# Mutating a minibinder against a DUF5615 domain-containing protein

The target is a DUF5615 domain-containing protein from Actinomycetes.

Target sequence: MTPPDVRFLLDEHYPAWLADALRDGGIDAEAVVEREDLVGAPDTTVLQVATDEHRLVITEDVNTFALAMHRIPEHGGVVFSHHRRFPRNRHGLEGLRLALIAFAATPPSSSGEPSFVWWL

Starting binder, 63 residues: MEKKKKAVKKLIKELEDISDGDSSISYFIGYAKYVAKNAKSEKTLDILEENVKEQYKNIIKNQ

Modelled complex:
């Protein structure tokens, strides 16, 4: 059985164009800001939906998602980015795009495990 | 479990030493130390170890 393709859900702080760019590269990515059902939703809802849809949440918000992960301990995975490495400007988000493409191409062996947590 | 924790803590120390205070990695080092101390499963430590090794590779690549 081959591993499933990696799929992402970008949290509300990421622009829709980043999800578009990932999809243009062949990655099944969505952003919270593109999802009417998720705009304004609590982080636990975002994490639960991502878990149900087999998507890794992409976020910088460690404290908020730590609480969500506590409430959903068997979640489908959260991938953290740090603003010092990938600032949320044009240049930094292009770097994040490339890092996510690289992640999806050669995912960590654990990326399909429940409670997966990773830092780019 | 204790053997695994010691091995992972050694890798975290090695990462910390080569990072030379880089603020983009110092947050990860703090997180990694906390998880290595408090982890309750070997799977958690396996994931952390893989991430520490990847961070190490990234630093070496940029030097």
């Amino acid at each position: 059985m081959t591993p499933p393709d990696v799929r992402f859900l970008l949290d509300e702080h990421y622009p829709a164009w980043l999800a578009d760019a990932l999809r243009d590269g062949g990655i099944d990515a969505e952003a919270v800001v593109e999802r009417e059902d998720l705009v304004g939703a609590p982080d636990t809802t975002v994490l639960q939906v991502a878990t149900d849809e087999h998507r890794l949440v992409i976020t910088e918000d460690v404290n908020t998602f730590a609480l969500a992960m506590h409430r959903i301990p068997e979640h489908g995975g959260v991938v953290f980015s740090h603003h010092r490495r990938f600032p949320r400007n044009r240049h930094g988000l292009e770097g994040l795009r490339l890092a996510l493409i690289a992640f999806a191409a050669t995912p960590p062996s654990s990326s399909g495990e429940p409670s997966f947590v990773w830092w780019l | 479990m204790e053997k695994k924790k010691k091995a992972v803590k050694k890798l975290i120390k090695e990462l910390e030493d080569i990072s030379d205070g880089d603020s983009s990695i110092s947050y990860f080092i703090g997180y990694a130390k906390y998880v290595a101390k408090n982890a309750k499963s070997e799977k958690t430590l396996d994931i952390l170890e893989e991430n520490v090794k990847e961070q190490y590779k990234n630093i070496i690549k940029n030097q």

Every structure and binding outcome here comes from computation rather than experiment.

## Arginine in place of Tyr27, phenylalanine in place of Lys43

These two binder mutations make predicted binding much weaker than in the parent, the best design so far. Tyr27, on the binder's second helix, packs against target His82 and Trp119, while Lys43, on the third, only grazes target Glu113. The variant has no reliable modelled pose, and the effects of its mutations cannot be separated.

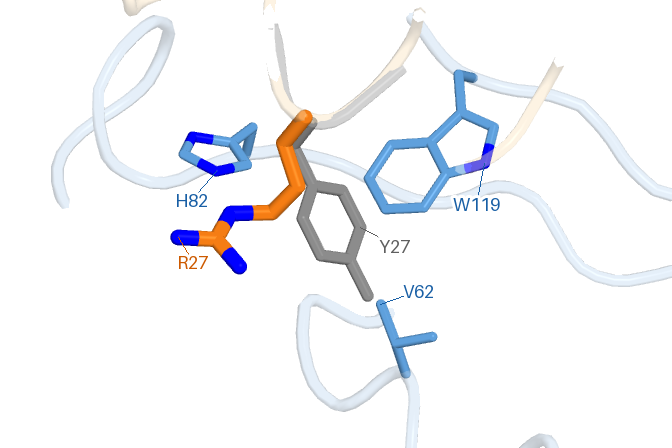
Arginine (orange) in place of Tyr27 (gray), overlaid on the parent's pose near target Val62, His82 and Trp119 (blue). Only one of the repeated predictions is pictured each time, with dashes for its possible hydrogen bonds; the text counts only contacts that most of the models share.

## Serine in place of Lys43, alanine in place of Glu50

Engineered into the parent, this pair loosens predicted binding. Glu50, on the third helix, hydrogen-bonds to target Ser109 and Ser110 and packs against Pro108 and Trp118. Alanine, which has no polar side chain, keeps only the Trp118 contact. Losing those loop bonds is a plausible cost, although Ser43 also makes no lasting contact and binder Gln55 loses its bond to target Arg85.

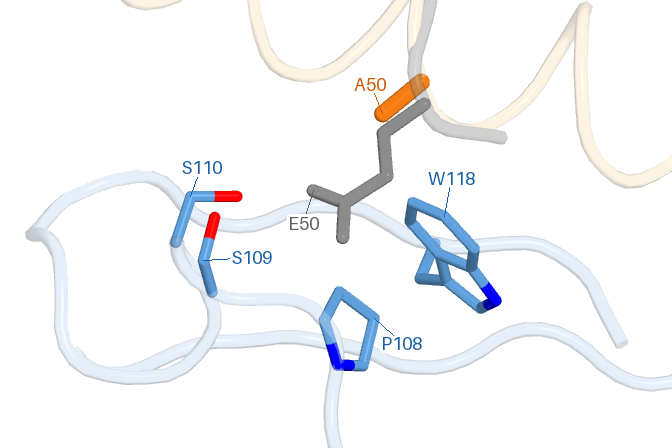
Alanine in place of Glu50, with target Pro108, Ser109, Ser110 and Trp118.

## Leucine in place of Tyr27, tyrosine in place of Phe28, methionine in place of Tyr31, valine in place of Gln55

With these four mutations, predicted affinity falls sharply. The parent's three aromatic rings all rest against target Trp119, and Gln55 hydrogen-bonds to target Arg85 and the backbone of Trp119 and Leu120. Changing so many partners of one tryptophan may be too disruptive, but no dependable pose emerges to show this.

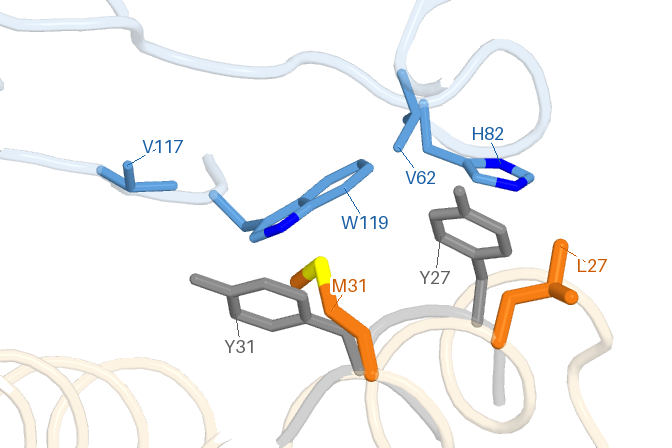
Leucine in place of Tyr27 and methionine in place of Tyr31, overlaid on the parent's pose near target His82 and Trp119.

## Aspartate in place of Tyr27

Following this mutation, the binder is predicted to bind much more strongly. Aspartate keeps tyrosine's packing against target His82 and Trp119 and adds a hydrogen bond to His82, which binder Ser24 now also touches. A short carboxylate seems well placed to accept a bond from the histidine ring. This variant becomes the parent.

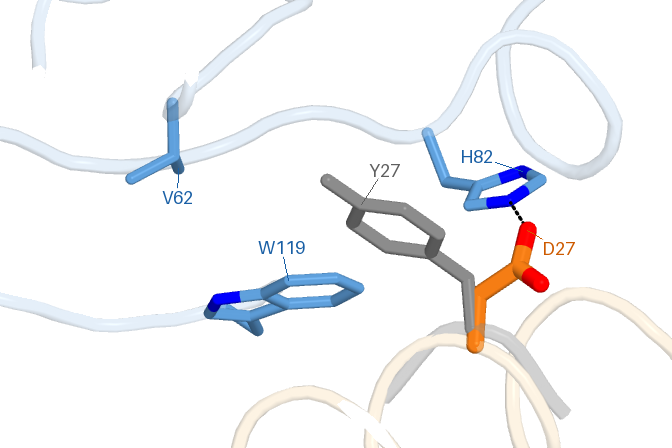
Aspartate in place of Tyr27, with target Val62, His82 and Trp119.

## Leucine in place of Phe28

The predicted affinity conferred by leucine trails the parent's by a wide margin. Like phenylalanine, it packs against target Trp119, and binder Tyr31 and Asn51 even gain contacts. The contacts therefore do not explain the loss, though a flat phenyl ring may fit the tryptophan better than a branched chain.

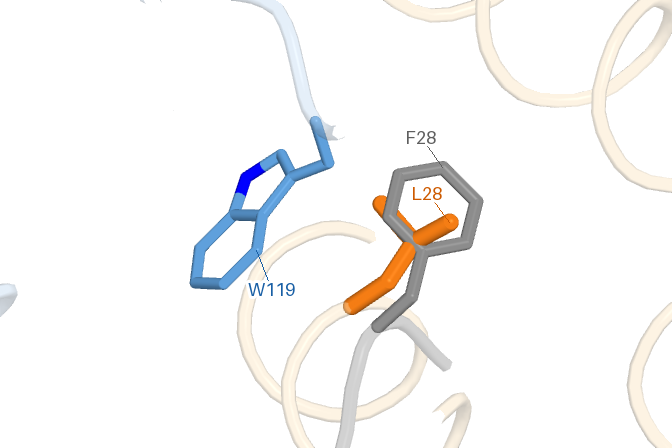
Leucine in place of Phe28, beside target Trp119.

## Arginine in place of Ile47

This third-helix mutation makes predicted binding weaker. Arginine retains isoleucine's packing on target Phe116, touches Ser110 and hydrogen-bonds to the Ser115 backbone. However, binder Lys43 loses its salt bridge to target Glu113, and Glu50 its bond to target Ser110. The long, charged side chain apparently gains contacts at its neighbors' expense.

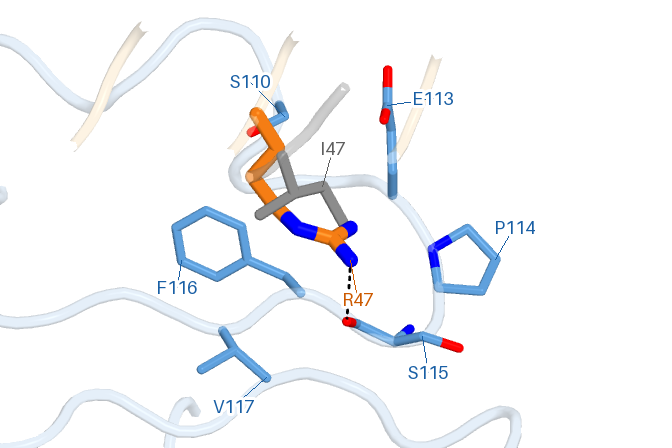
Arginine in place of Ile47, with target Ser110, Glu113, Ser115 and Phe116.

## Arginine in place of Ile25, tryptophan in place of Phe28, tyrosine in place of Ile47, glutamate in place of Gln55

Introduced together, these mutations greatly loosen predicted binding. Trp28 still meets target Trp119, and Tyr47 adds target Ser110, Ser115 and Glu113 to its Phe116 contact. Arg25 and Glu55 hold no steady contacts, where Ile25 brushed target Arg85 and Gln55 bonded to the Trp119 backbone.

The binder also shifts, so that Asp27 trades its bond to target His82 for a salt bridge with Arg84. Bulkier side chains may displace the helices, but no single mutation can be blamed.

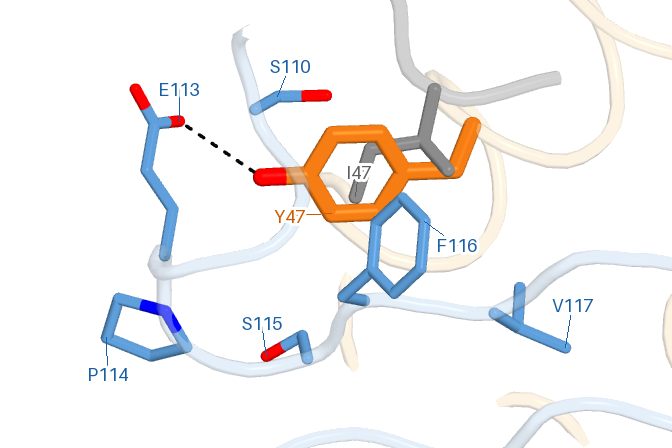
Tyrosine in place of Ile47, with target Ser110, Glu113, Ser115 and Phe116.

## Aspartate in place of Ser23, tyrosine in place of Lys43, asparagine in place of Ile47, leucine in place of Asn51

Predicted affinity worsens greatly with this set. In the parent, Ser23 only skims target His82 and Arg84, but Lys43 pairs with Glu113, Ile47 packs on Phe116, and Asn51 touches Trp118 and bonds to the Trp119 backbone. The replacements remove a positive charge, a hydrophobic contact surface and an amide. Without a trustworthy pose, which loss matters is unknown.

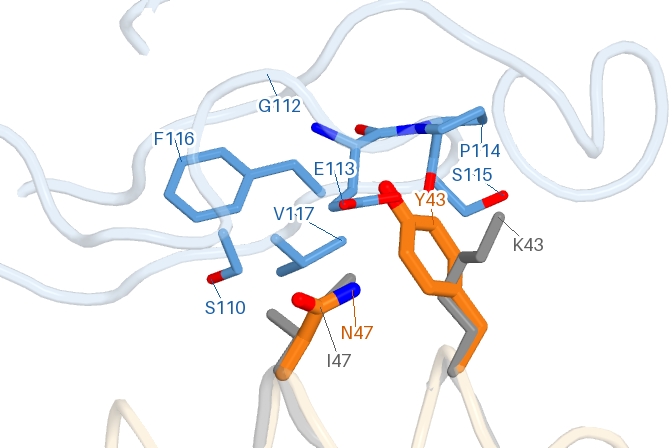
Asparagine in place of Ile47 and tyrosine in place of Lys43, overlaid on the parent's pose near target Glu113 and Phe116.

## Glutamine in place of Tyr31

After this mutation, the binder is expected to bind far more weakly. Tyrosine packs against target Trp119, whereas the glutamine variant cannot be placed with confidence. A flexible, polar side chain is probably a poor substitute for a broad ring on this hydrophobic surface.

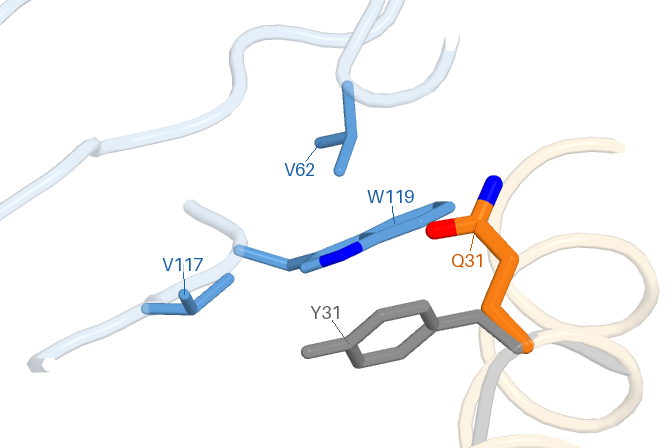
Glutamine in place of Tyr31, overlaid on the parent's pose near target Val62, Val117 and Trp119.

## Valine in place of Ser24, tryptophan in place of Tyr31

The predicted affinity conferred by this pair exceeds the parent's. Where tyrosine packed only on target Trp119, tryptophan also reaches Val62, Met69, Phe80 and Val117. Valine gives up serine's hydrogen bond to target Arg85 but packs against His82, Arg84 and Arg85. Broader nonpolar packing likely explains the gain, though neither mutation is tested alone. Both are carried forward.

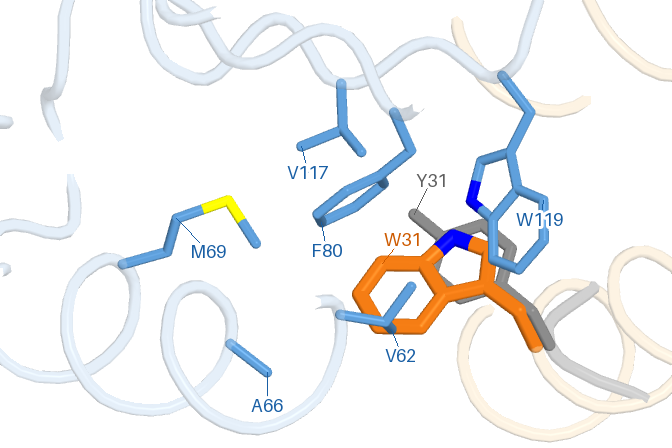
Tryptophan in place of Tyr31, with target Val62, Met69, Phe80, Val117 and Trp119.

## Methionine in place of Asp27

This mutation makes predicted binding much weaker. Methionine still packs against target His82 and Trp119 but loses the hydrogen bond to His82. Tyrosine lacked that bond too, suggesting that packing alone is not enough here.

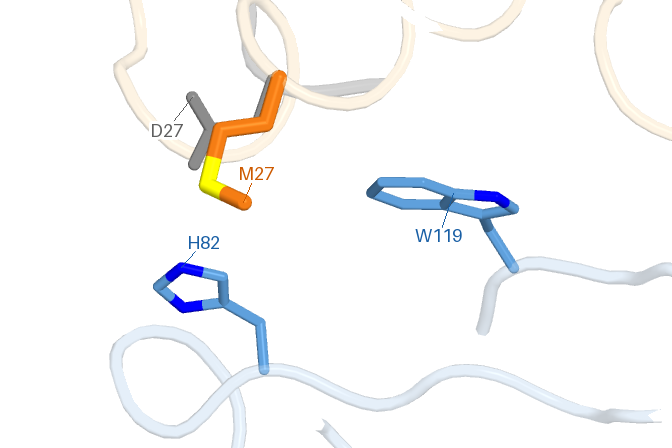
Methionine in place of Asp27, with target His82 and Trp119.

## Tryptophan in place of Asp27, tyrosine in place of Phe28, glutamine in place of Lys43, histidine in place of Asn51

Built into the parent, these mutations loosen predicted binding severely. They remove the carboxylate that bonds to target His82 and alter the binder's partners for Glu113, Trp118 and Trp119. Crowding around Trp119 is conceivable, but the pose is too uncertain to say.

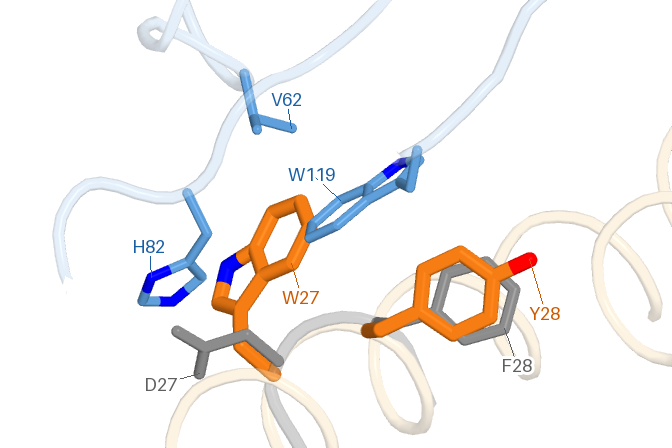
Tryptophan in place of Asp27 and tyrosine in place of Phe28, overlaid on the parent's pose near target His82 and Trp119.

## Aspartate in place of Ser23, phenylalanine in place of Asp27, serine in place of Trp31, isoleucine in place of Asn51

Predicted affinity declines with this combination, and the binder moves. Asp23 turns a hydrogen bond with target Arg84 into a salt bridge, and Phe27 extends its packing to target Val62 and Ser81. Ser31 hydrogen-bonds to target Trp119 but abandons Met69, Phe80 and Val117. Phe27 and Ile51 lack the former bonds to target His82 and the Trp119 backbone, and binder Glu50 loses part of its hold on the target loop. The new contacts seem insufficient compensation.

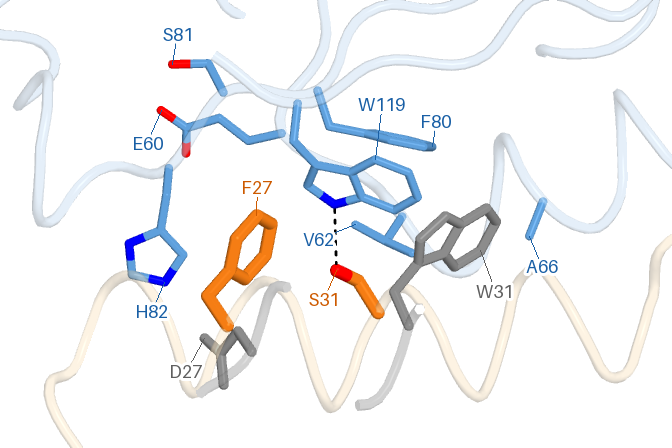
Serine in place of Trp31 and phenylalanine in place of Asp27, with target Val62, Phe80, His82 and Trp119.

## Leucine in place of Lys43

Following this mutation, the binder is predicted to bind much more weakly. Lysine lies against target Glu113, whereas leucine packs on target Leu67 and His70 in a shifted pose. Binder Ser23 also loses its bond to target Arg84. A nonpolar side chain here may draw the binder away from its better placement.

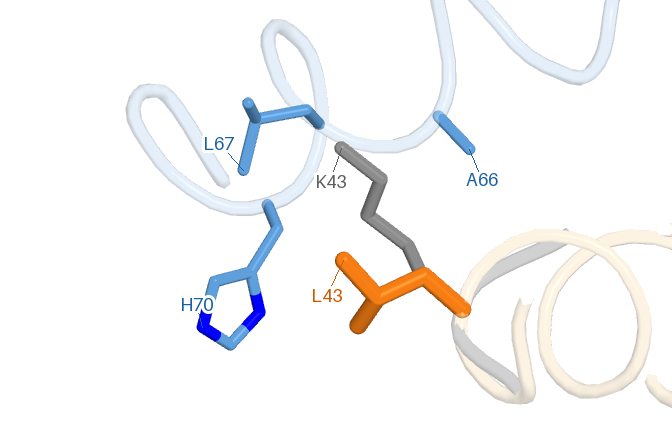
Leucine in place of Lys43, with the parent overlaid on the new pose near target Ala66, Leu67 and His70.

## Tyrosine in place of Val24, valine in place of Asp27, histidine in place of Glu50, tyrosine in place of Asn51

The predicted affinity conferred by these mutations falls far below the parent's. Val24 packs beside target His82, while the other three parent residues hydrogen-bond to target His82, Ser109, Ser110 and the Trp119 backbone. Replacing these anchors together is a likely cause, although no convincing pose is found.

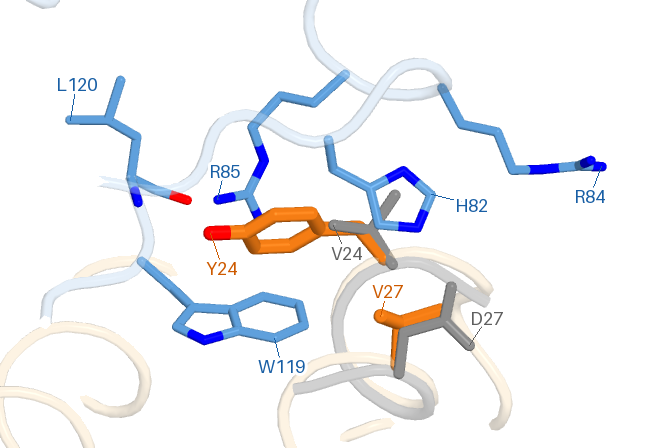
Tyrosine in place of Val24 and valine in place of Asp27, overlaid on the parent's pose near target His82, Arg84, Arg85 and Trp119.

## Valine in place of Ile29, histidine in place of Lys43, leucine in place of Thr44, tyrosine in place of Glu54

These mutations make predicted binding stronger. His43 keeps lysine's contact with target Glu113 and adds a hydrogen bond to the Pro114 backbone. Tyr54 packs on target Trp118 as glutamate did, now with an aromatic face. Leu44 just reaches target Ser115, which threonine did not, and position 29 stays out of steady contact. The new bond and ring may both help, but neither is isolated. All four mutations are kept.

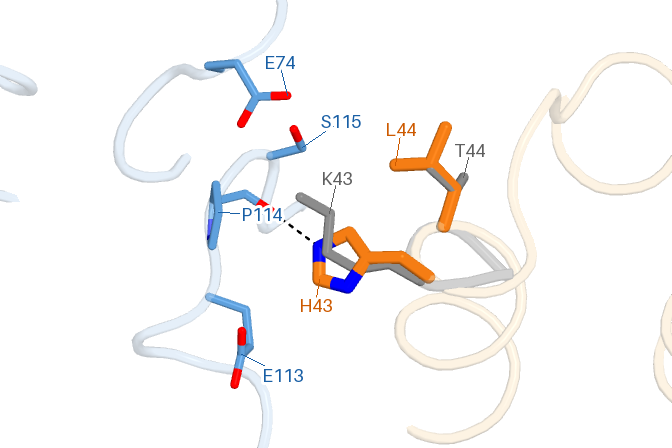
Histidine in place of Lys43 and leucine in place of Thr44, with target Glu113, Pro114 and Ser115.

## What the target wants from a binder

This last variant is the best overall, with a confidently modelled interface and far stronger predicted binding than the starting design.

Final binder: MEKKKKAVKKLIKELEDISDGDSVISDFVGWAKYVAKNAKSEHLLDILEENVKYQYKNIIKNQ

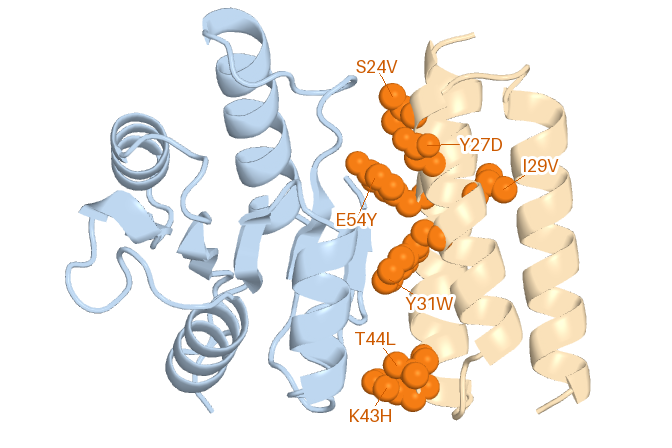
The final complex, with the target pale blue, the binder pale orange and side chains that differ from the start as orange spheres.

The predictions favor a binder that surrounds target Trp119. On the second helix, that means phenylalanine at 28, a large aromatic at 31 to cover the adjoining hydrophobic patch, and aspartate at 27 to hydrogen-bond with target His82. Single mutations support these choices, while valine at 24 and tryptophan specifically at 31 are supported only as a pair.

On the third helix, the predictions favor a polar residue such as histidine or lysine at 43 beside target Glu113, and compact, hydrophobic isoleucine at 47 against target Phe116. The best design also keeps Glu50 bonded to target Ser109 and Ser110, the amides of Asn51 and Gln55 bonded to the target's Trp119 backbone, and Tyr54 against target Trp118, although these positions change only in combinations.

The predictions disfavor tyrosine or methionine at 27, leucine at 28 or 43, glutamine at 31 and arginine at 47. Added contacts tend not to help when they shift the binder or cost it established hydrogen bonds.